Single-residue changes in a nanobody against an Edaphobacter KTSC protein

The target is a KTSC domain-containing protein from Edaphobacter.

Target sequence: MPSSVIASMQYDAQKRTLTILYRGKRGAYRYYNVTPEEYDAFRTAPSKGAYLNETFKARQHPYERLNSSHFIHLVK

Starting nanobody, numbered sequentially along the chain: QVQLQESGGGLVQAGGSLRLSCAASGYTSGYALFGWYRQAPGKEREFVAAINLNGNPDYADSVKGRFTISRDNAKNTVYLQMNSLKPEDTAVYYCAAVGPGGGSSFYWGQGTQVTVSS

All structures and binding outcomes described here are computed predictions, and none has been measured experimentally.

The first variant changes leucine 33 to isoleucine in the binder's CDR1, where the leucine lies against the target's Ser8, Met9, Gln10, Thr19 and Leu21. The modelled interface improves, and this becomes the running best. Ile33 touches the same residues, while the binder's Val98 gains contact with target Ala28. A similarly hydrophobic side chain that branches closer to the backbone may fit these strands more neatly.

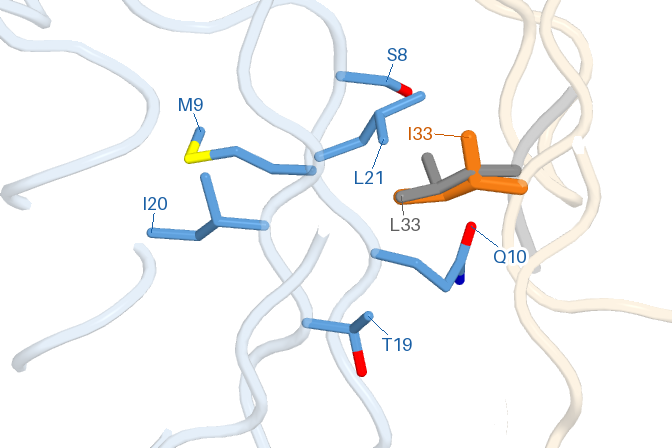
Leucine 33 to isoleucine, with the old side chain gray, the new one orange, and target residues including Ser8, Gln10 and Leu21 blue. Only one of the repeated predictions is pictured each time, with dashes for its possible hydrogen bonds; the text counts only contacts that most of the models share.

In CDR3, the next change is proline 100 to glycine. The proline only grazes the target's Lys15 and Arg30. Predicted affinity holds steady, so proline stays. Glycine makes the same marginal contacts, suggesting that flexibility alone offers little here.

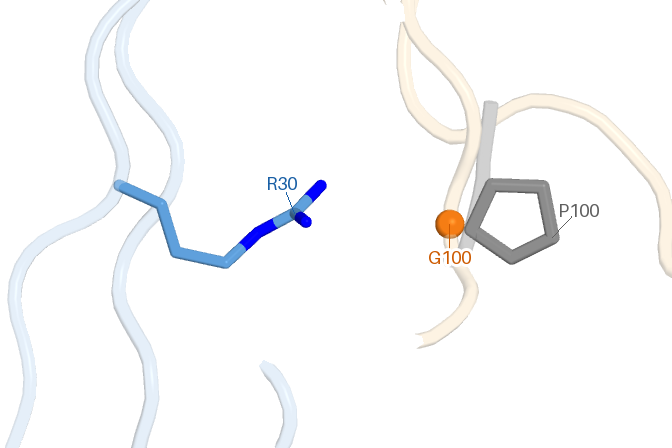
Proline 100 to glycine, beside target Arg30.

Changing asparagine 52 to aspartate alters a CDR2 residue that hydrogen-bonds to the backbone of target Met9 and rests against Gln10. Predicted affinity falls sharply, and the change is dropped. Asp52 merely brushes the target's Ser8, Met9 and Gln10. The likely reason is that asparagine's amide can donate a hydrogen bond to a backbone carbonyl, which a charged carboxylate of similar shape cannot.

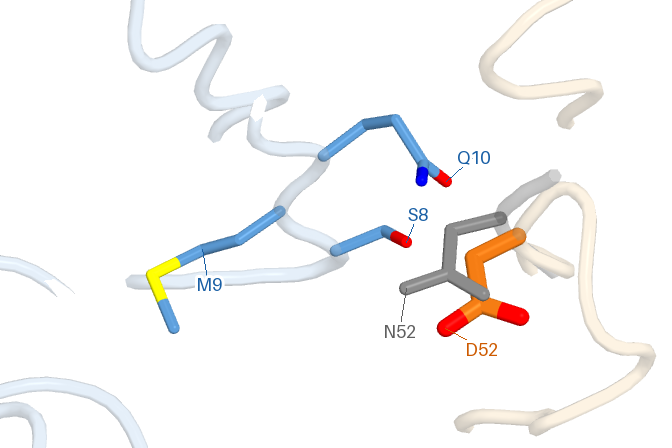
Asparagine 52 to aspartate, with target Ser8, Met9 and Gln10.

Phenylalanine 106 to tyrosine adds a hydroxyl to a CDR3 ring that sits against the target's Leu21, Gly27, Ala28 and Leu66. The modelled interface deteriorates severely, and phenylalanine is kept. The variant has no reliable bound position, so its contacts cannot be read. Perhaps this largely nonpolar patch offers the hydroxyl neither room nor a bonding partner.

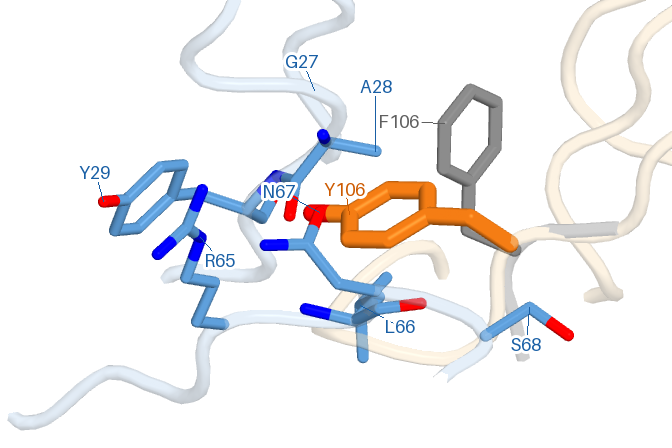
Phenylalanine 106 to tyrosine, overlaid on the earlier pose, near target Gly27, Ala28 and Leu66.

The binder's Ala50, in CDR2, touches target Ala7. With alanine 50 to aspartate, predicted affinity falls steeply, leaving the running best as it is. The nanobody can no longer be placed with confidence. Burying a larger, charged group against a methyl side chain would probably strip it of water with nothing in return.

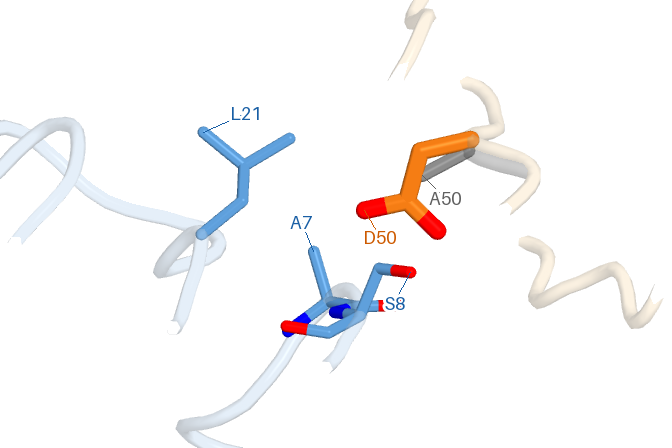
Alanine 50 to aspartate, overlaid on the earlier pose, with target Ala7, Ser8 and Leu21.

Proline 100 to serine returns to the CDR3 residue that skims the target's Lys15 and Arg30. Predicted affinity rises, and Ser100 joins Ile33 in the running best. Serine itself hardly touches Arg30, but the binder's Tyr37 gains contact with target Arg23, and its Val98 with target Leu21. The benefit therefore looks indirect. Since glycine brought no gain, removing the proline ring seems insufficient, and a small polar side chain may help the loop settle.

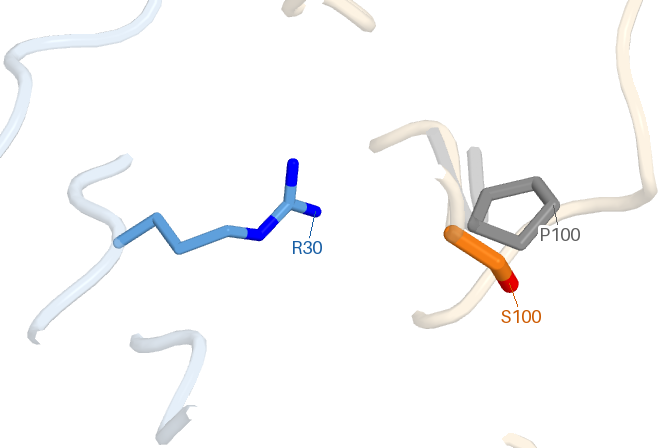
Proline 100 to serine, beside target Arg30.

Further along CDR3, serine 104 to glycine removes a side chain from a residue in faint contact with target Leu66. The modelled interface deteriorates, so serine remains. Gly104 lightly touches the target's Arg30 and Leu66. The binder's Phe106 now leans on target Asn67 but loses backbone hydrogen bonds with Asn67 and Ser69, and binder Val98 leaves target Leu21. Glycine's extra freedom may let this version of the loop rearrange unfavorably.

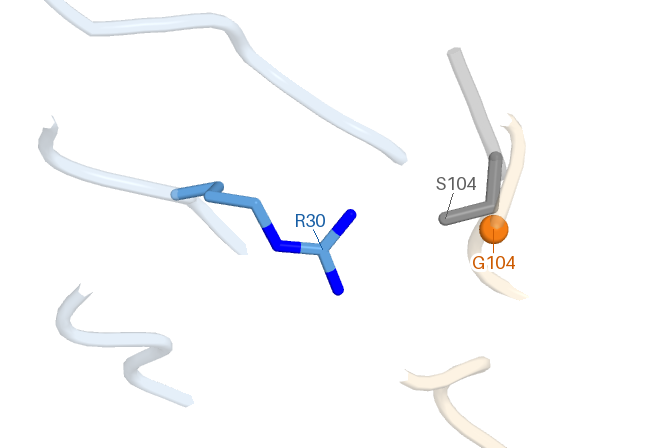
Serine 104 to glycine, with target Arg30.

Serine 104 to leucine puts a bulky hydrophobic group at the same position, on the fringe of target Leu66. Predicted affinity falls a long way, and the variant is set aside. Leu104 rests on target Asn67 and the binder's pose shifts, with the same gains and losses at its Phe106 and Val98 as with glycine. Accommodating leucine apparently costs more than its new contact returns.

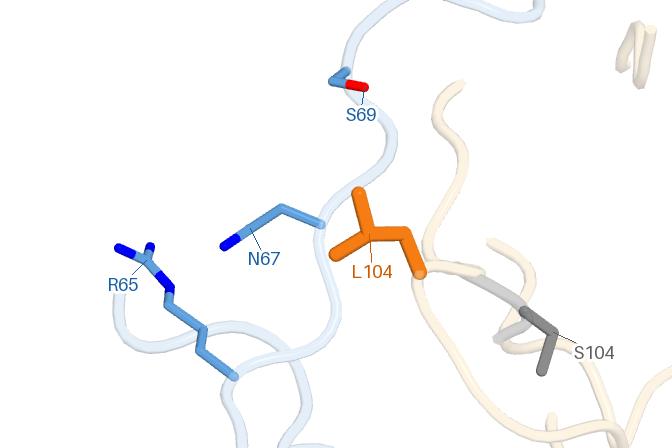
Serine 104 to leucine, with the old binder overlaid on the new pose, near target Arg65, Asn67 and Ser69.

Back in CDR2, alanine 50 to valine enlarges the side chain facing target Ala7 while keeping it nonpolar. The modelled interface deteriorates greatly, and alanine stays. Val50 reaches both Ala7 and Ser8 of the target, but the binder's Ile33 loses contact with target Met9, Gln10 and Thr19. The added methyl groups seem to act as a wedge, holding the neighboring surfaces apart.

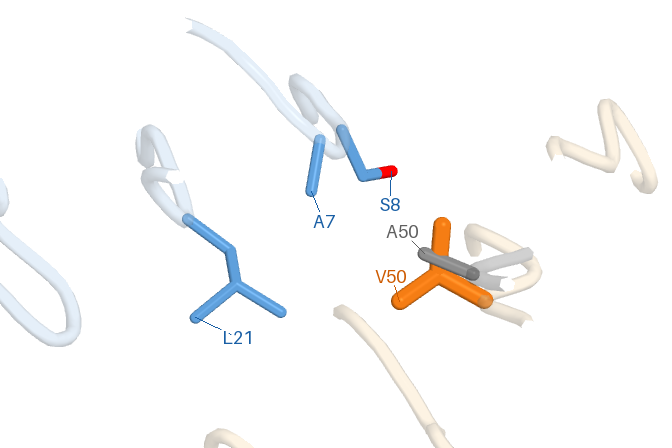
Alanine 50 to valine, with target Ala7, Ser8 and Leu21.

Serine 100 to aspartate places a negative charge on a CDR3 residue that just reaches the target's positively charged Arg30. Predicted affinity is essentially unchanged, and the running best keeps serine. Asp100 only grazes target Lys15 and Arg30, forming no salt bridge, while binder Tyr107 gains contact with target His70. Aspartate probably serves as another small polar residue, with its charge adding little.

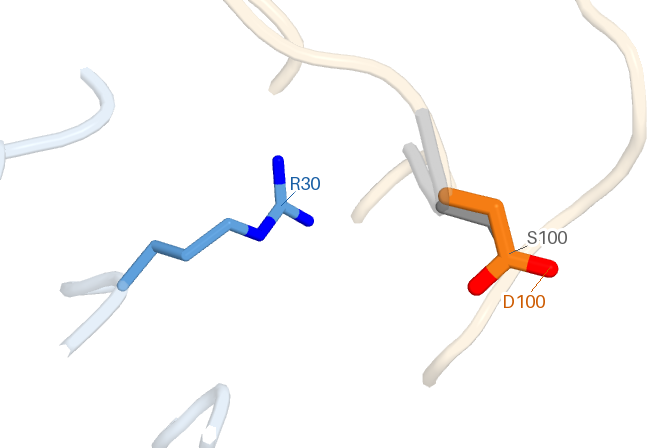
Serine 100 to aspartate, beside target Arg30.

Valine 98 to leucine lengthens a CDR3 side chain nestled against the target's Leu21 and Ala28. There is a large fall in predicted affinity, and valine is retained. Leu98 keeps both partners and adds target Leu66. However, the binder's Tyr37 loses its hydrogen bond to the backbone of target Tyr22 and its contact with Arg23, and binder Ile33 parts from target Thr19. Extra bulk again seems to gain a local contact by displacing others.

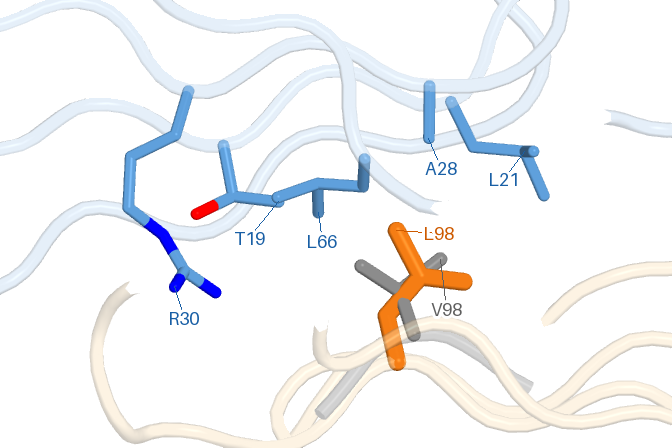
Valine 98 to leucine, with target Leu21, Ala28 and Leu66.

Asparagine 52 to leucine replaces the CDR2 amide bonded to the backbone of target Met9 with a hydrocarbon of similar size. The modelled interface deteriorates drastically, so the change is discarded. No trustworthy pose emerges. Leucine and aspartate both lack a side-chain hydrogen-bond donor, which strengthens the inference that this position needs one.

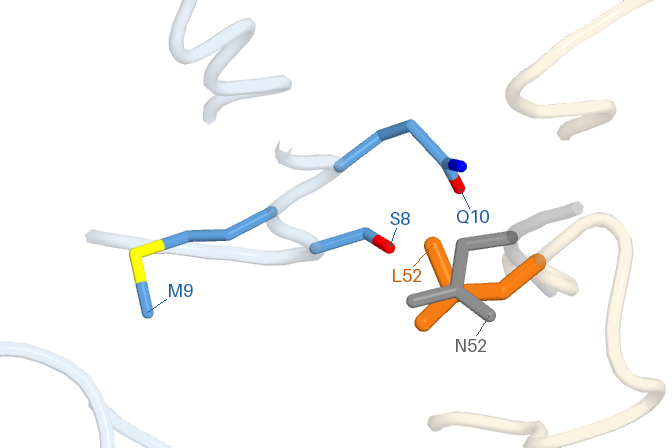
Asparagine 52 to leucine, with target Ser8, Met9 and Gln10.

Alanine 50 to tyrosine brings an aromatic ring to the CDR2 contact with target Ala7. Predicted affinity falls heavily, and the running best stands. The binder's placement becomes too uncertain to interpret. With charged, aliphatic and aromatic replacements all faring badly, lack of space is the simplest shared explanation.

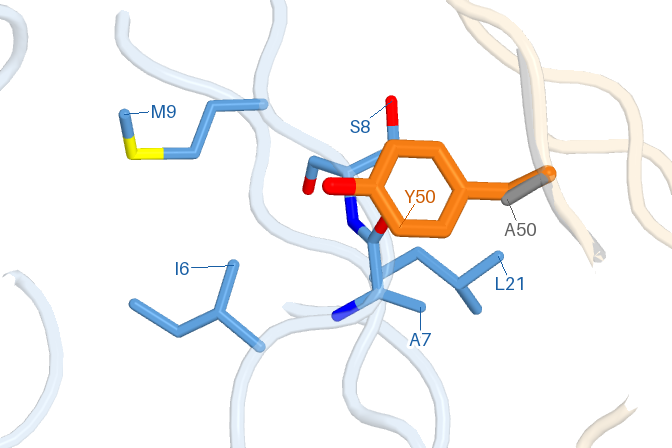
Alanine 50 to tyrosine, overlaid on the earlier pose, near target Ala7, Ser8 and Leu21.

In CDR1, alanine 32 to leucine extends a side chain that touches target Gln10. The modelled interface improves, and the change is carried forward with Ile33 and Ser100. Leu32 spans the target's Gln10 and Thr19. New hydrogen bonds link binder Asn54 to target Gln10, and the backbones of binder Ser100 and Gly103 to target Arg30 and Glu64, respectively. Binder Phe106 loses its backbone bonds with target Asn67 and Ser69, so these appear replaceable. Leucine probably fills available space over the strands and helps the surrounding loops seat.

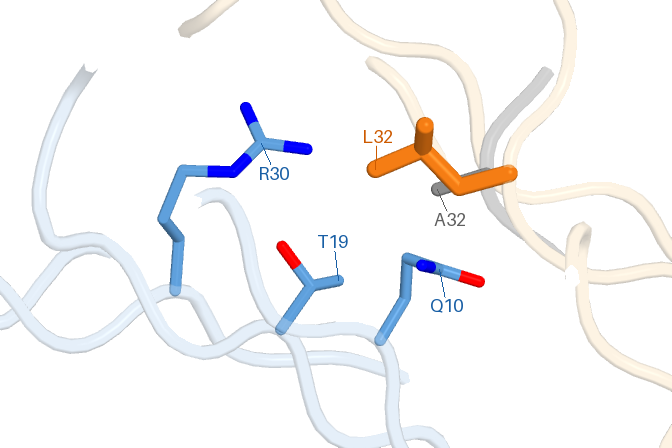
Alanine 32 to leucine, with target Gln10, Thr19 and Arg30.

Aspartate 58 to asparagine neutralizes a CDR2 residue that forms a salt bridge with target Arg23. The modelled interface is about as good as before, and aspartate stays. Asn58 hydrogen-bonds to Arg23 and to the target backbone at Ile6 and Ala7. These bonds plausibly make up for the lost charge pairing.

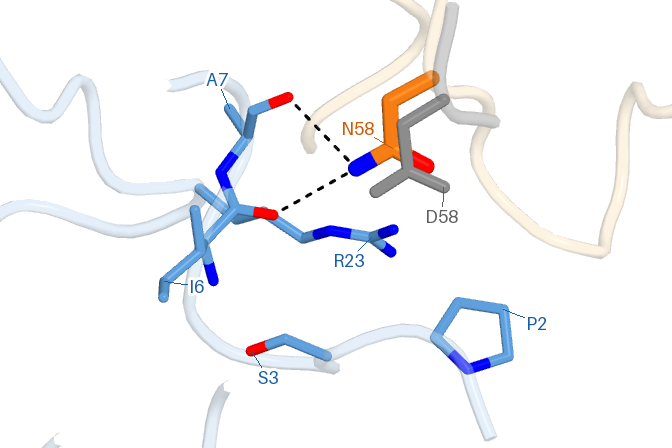
Aspartate 58 to asparagine, with target Ile6, Ala7 and Arg23.

Serine 104 to glycine is now tried in the design carrying Leu32, where this CDR3 serine hydrogen-bonds to the backbone of target Asn67. Predicted affinity stays level, and the change is not adopted. Gly104 makes a backbone-to-backbone bond with target Leu66, which may compensate for the one lost. The same change was harmful earlier, so its effect evidently depends on the rest of the binder.

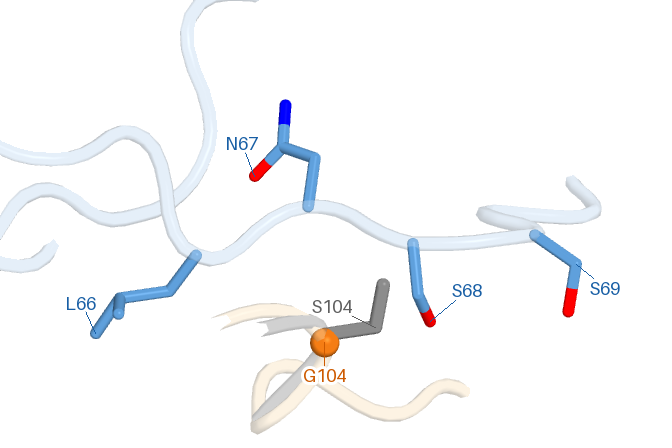
Serine 104 to glycine, with target Leu66, Asn67, Ser68 and Ser69.

Isoleucine 51 to valine trims a CDR2 residue with only a glancing contact to target Ser8. Little changes in predicted affinity, and isoleucine remains. Val51 is just as marginal a neighbor of Ser8, although binder Ser104 loses its bond to the backbone of target Asn67. The side chain at position 51 probably contributes little to the interface.

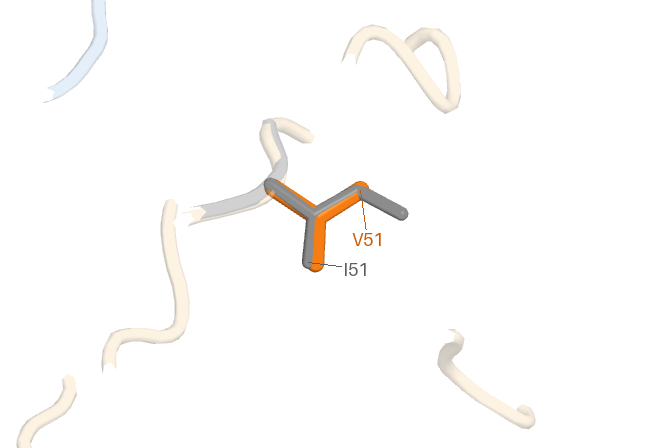
Isoleucine 51 to valine, with no target residue close enough to be drawn.

The best design overall combines alanine 32 to leucine, leucine 33 to isoleucine and proline 100 to serine. Its predicted affinity is far above that of the starting nanobody, and its interface is modelled with confidence.

Final sequence: QVQLQESGGGLVQAGGSLRLSCAASGYTSGYLIFGWYRQAPGKEREFVAAINLNGNPDYADSVKGRFTISRDNAKNTVYLQMNSLKPEDTAVYYCAAVGSGGGSSFYWGQGTQVTVSS

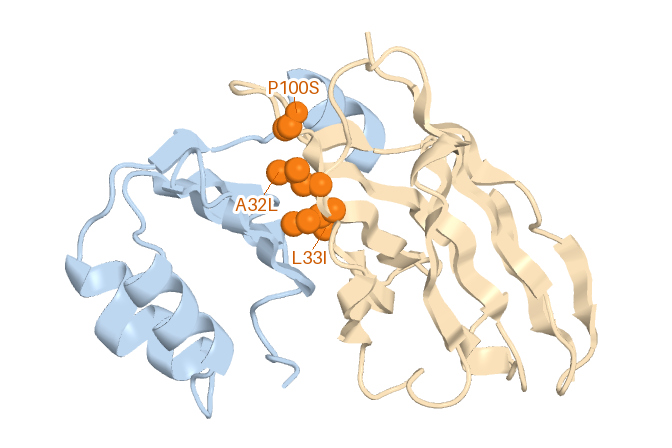
The whole final complex, with the target pale blue, the binder pale orange, and the changed side chains Leu32, Ile33 and Ser100 as orange spheres.

Against this target, the predictions favor closely fitted nonpolar side chains over the strands. The binder's Leu32 covers target Gln10 and Thr19, while its Ile33, Val98 and Phe106 gather around target Leu21. Binder Phe47 and Ala50 meet target Ala7. Size has to be judged position by position: leucine suits 32, but 98 prefers the shorter valine, and 50 appears to have room only for something as small as alanine.

Around this core, the predictions favor keeping the hydrogen bonds that binder Asn52 and the framework residue Tyr37 make to the target backbone at Met9 and Tyr22. Binder position 58 can engage target Arg23 with either aspartate or asparagine. CDR3 uses its own backbone to hold the target's Arg30, Glu64 and Leu66, and does best with serine or aspartate at 100 and a small residue, most dependably serine, at 104. The changes to avoid are added bulk at 50, 98 or 104, loss of the amide at 52, and a hydroxyl on the ring at 106.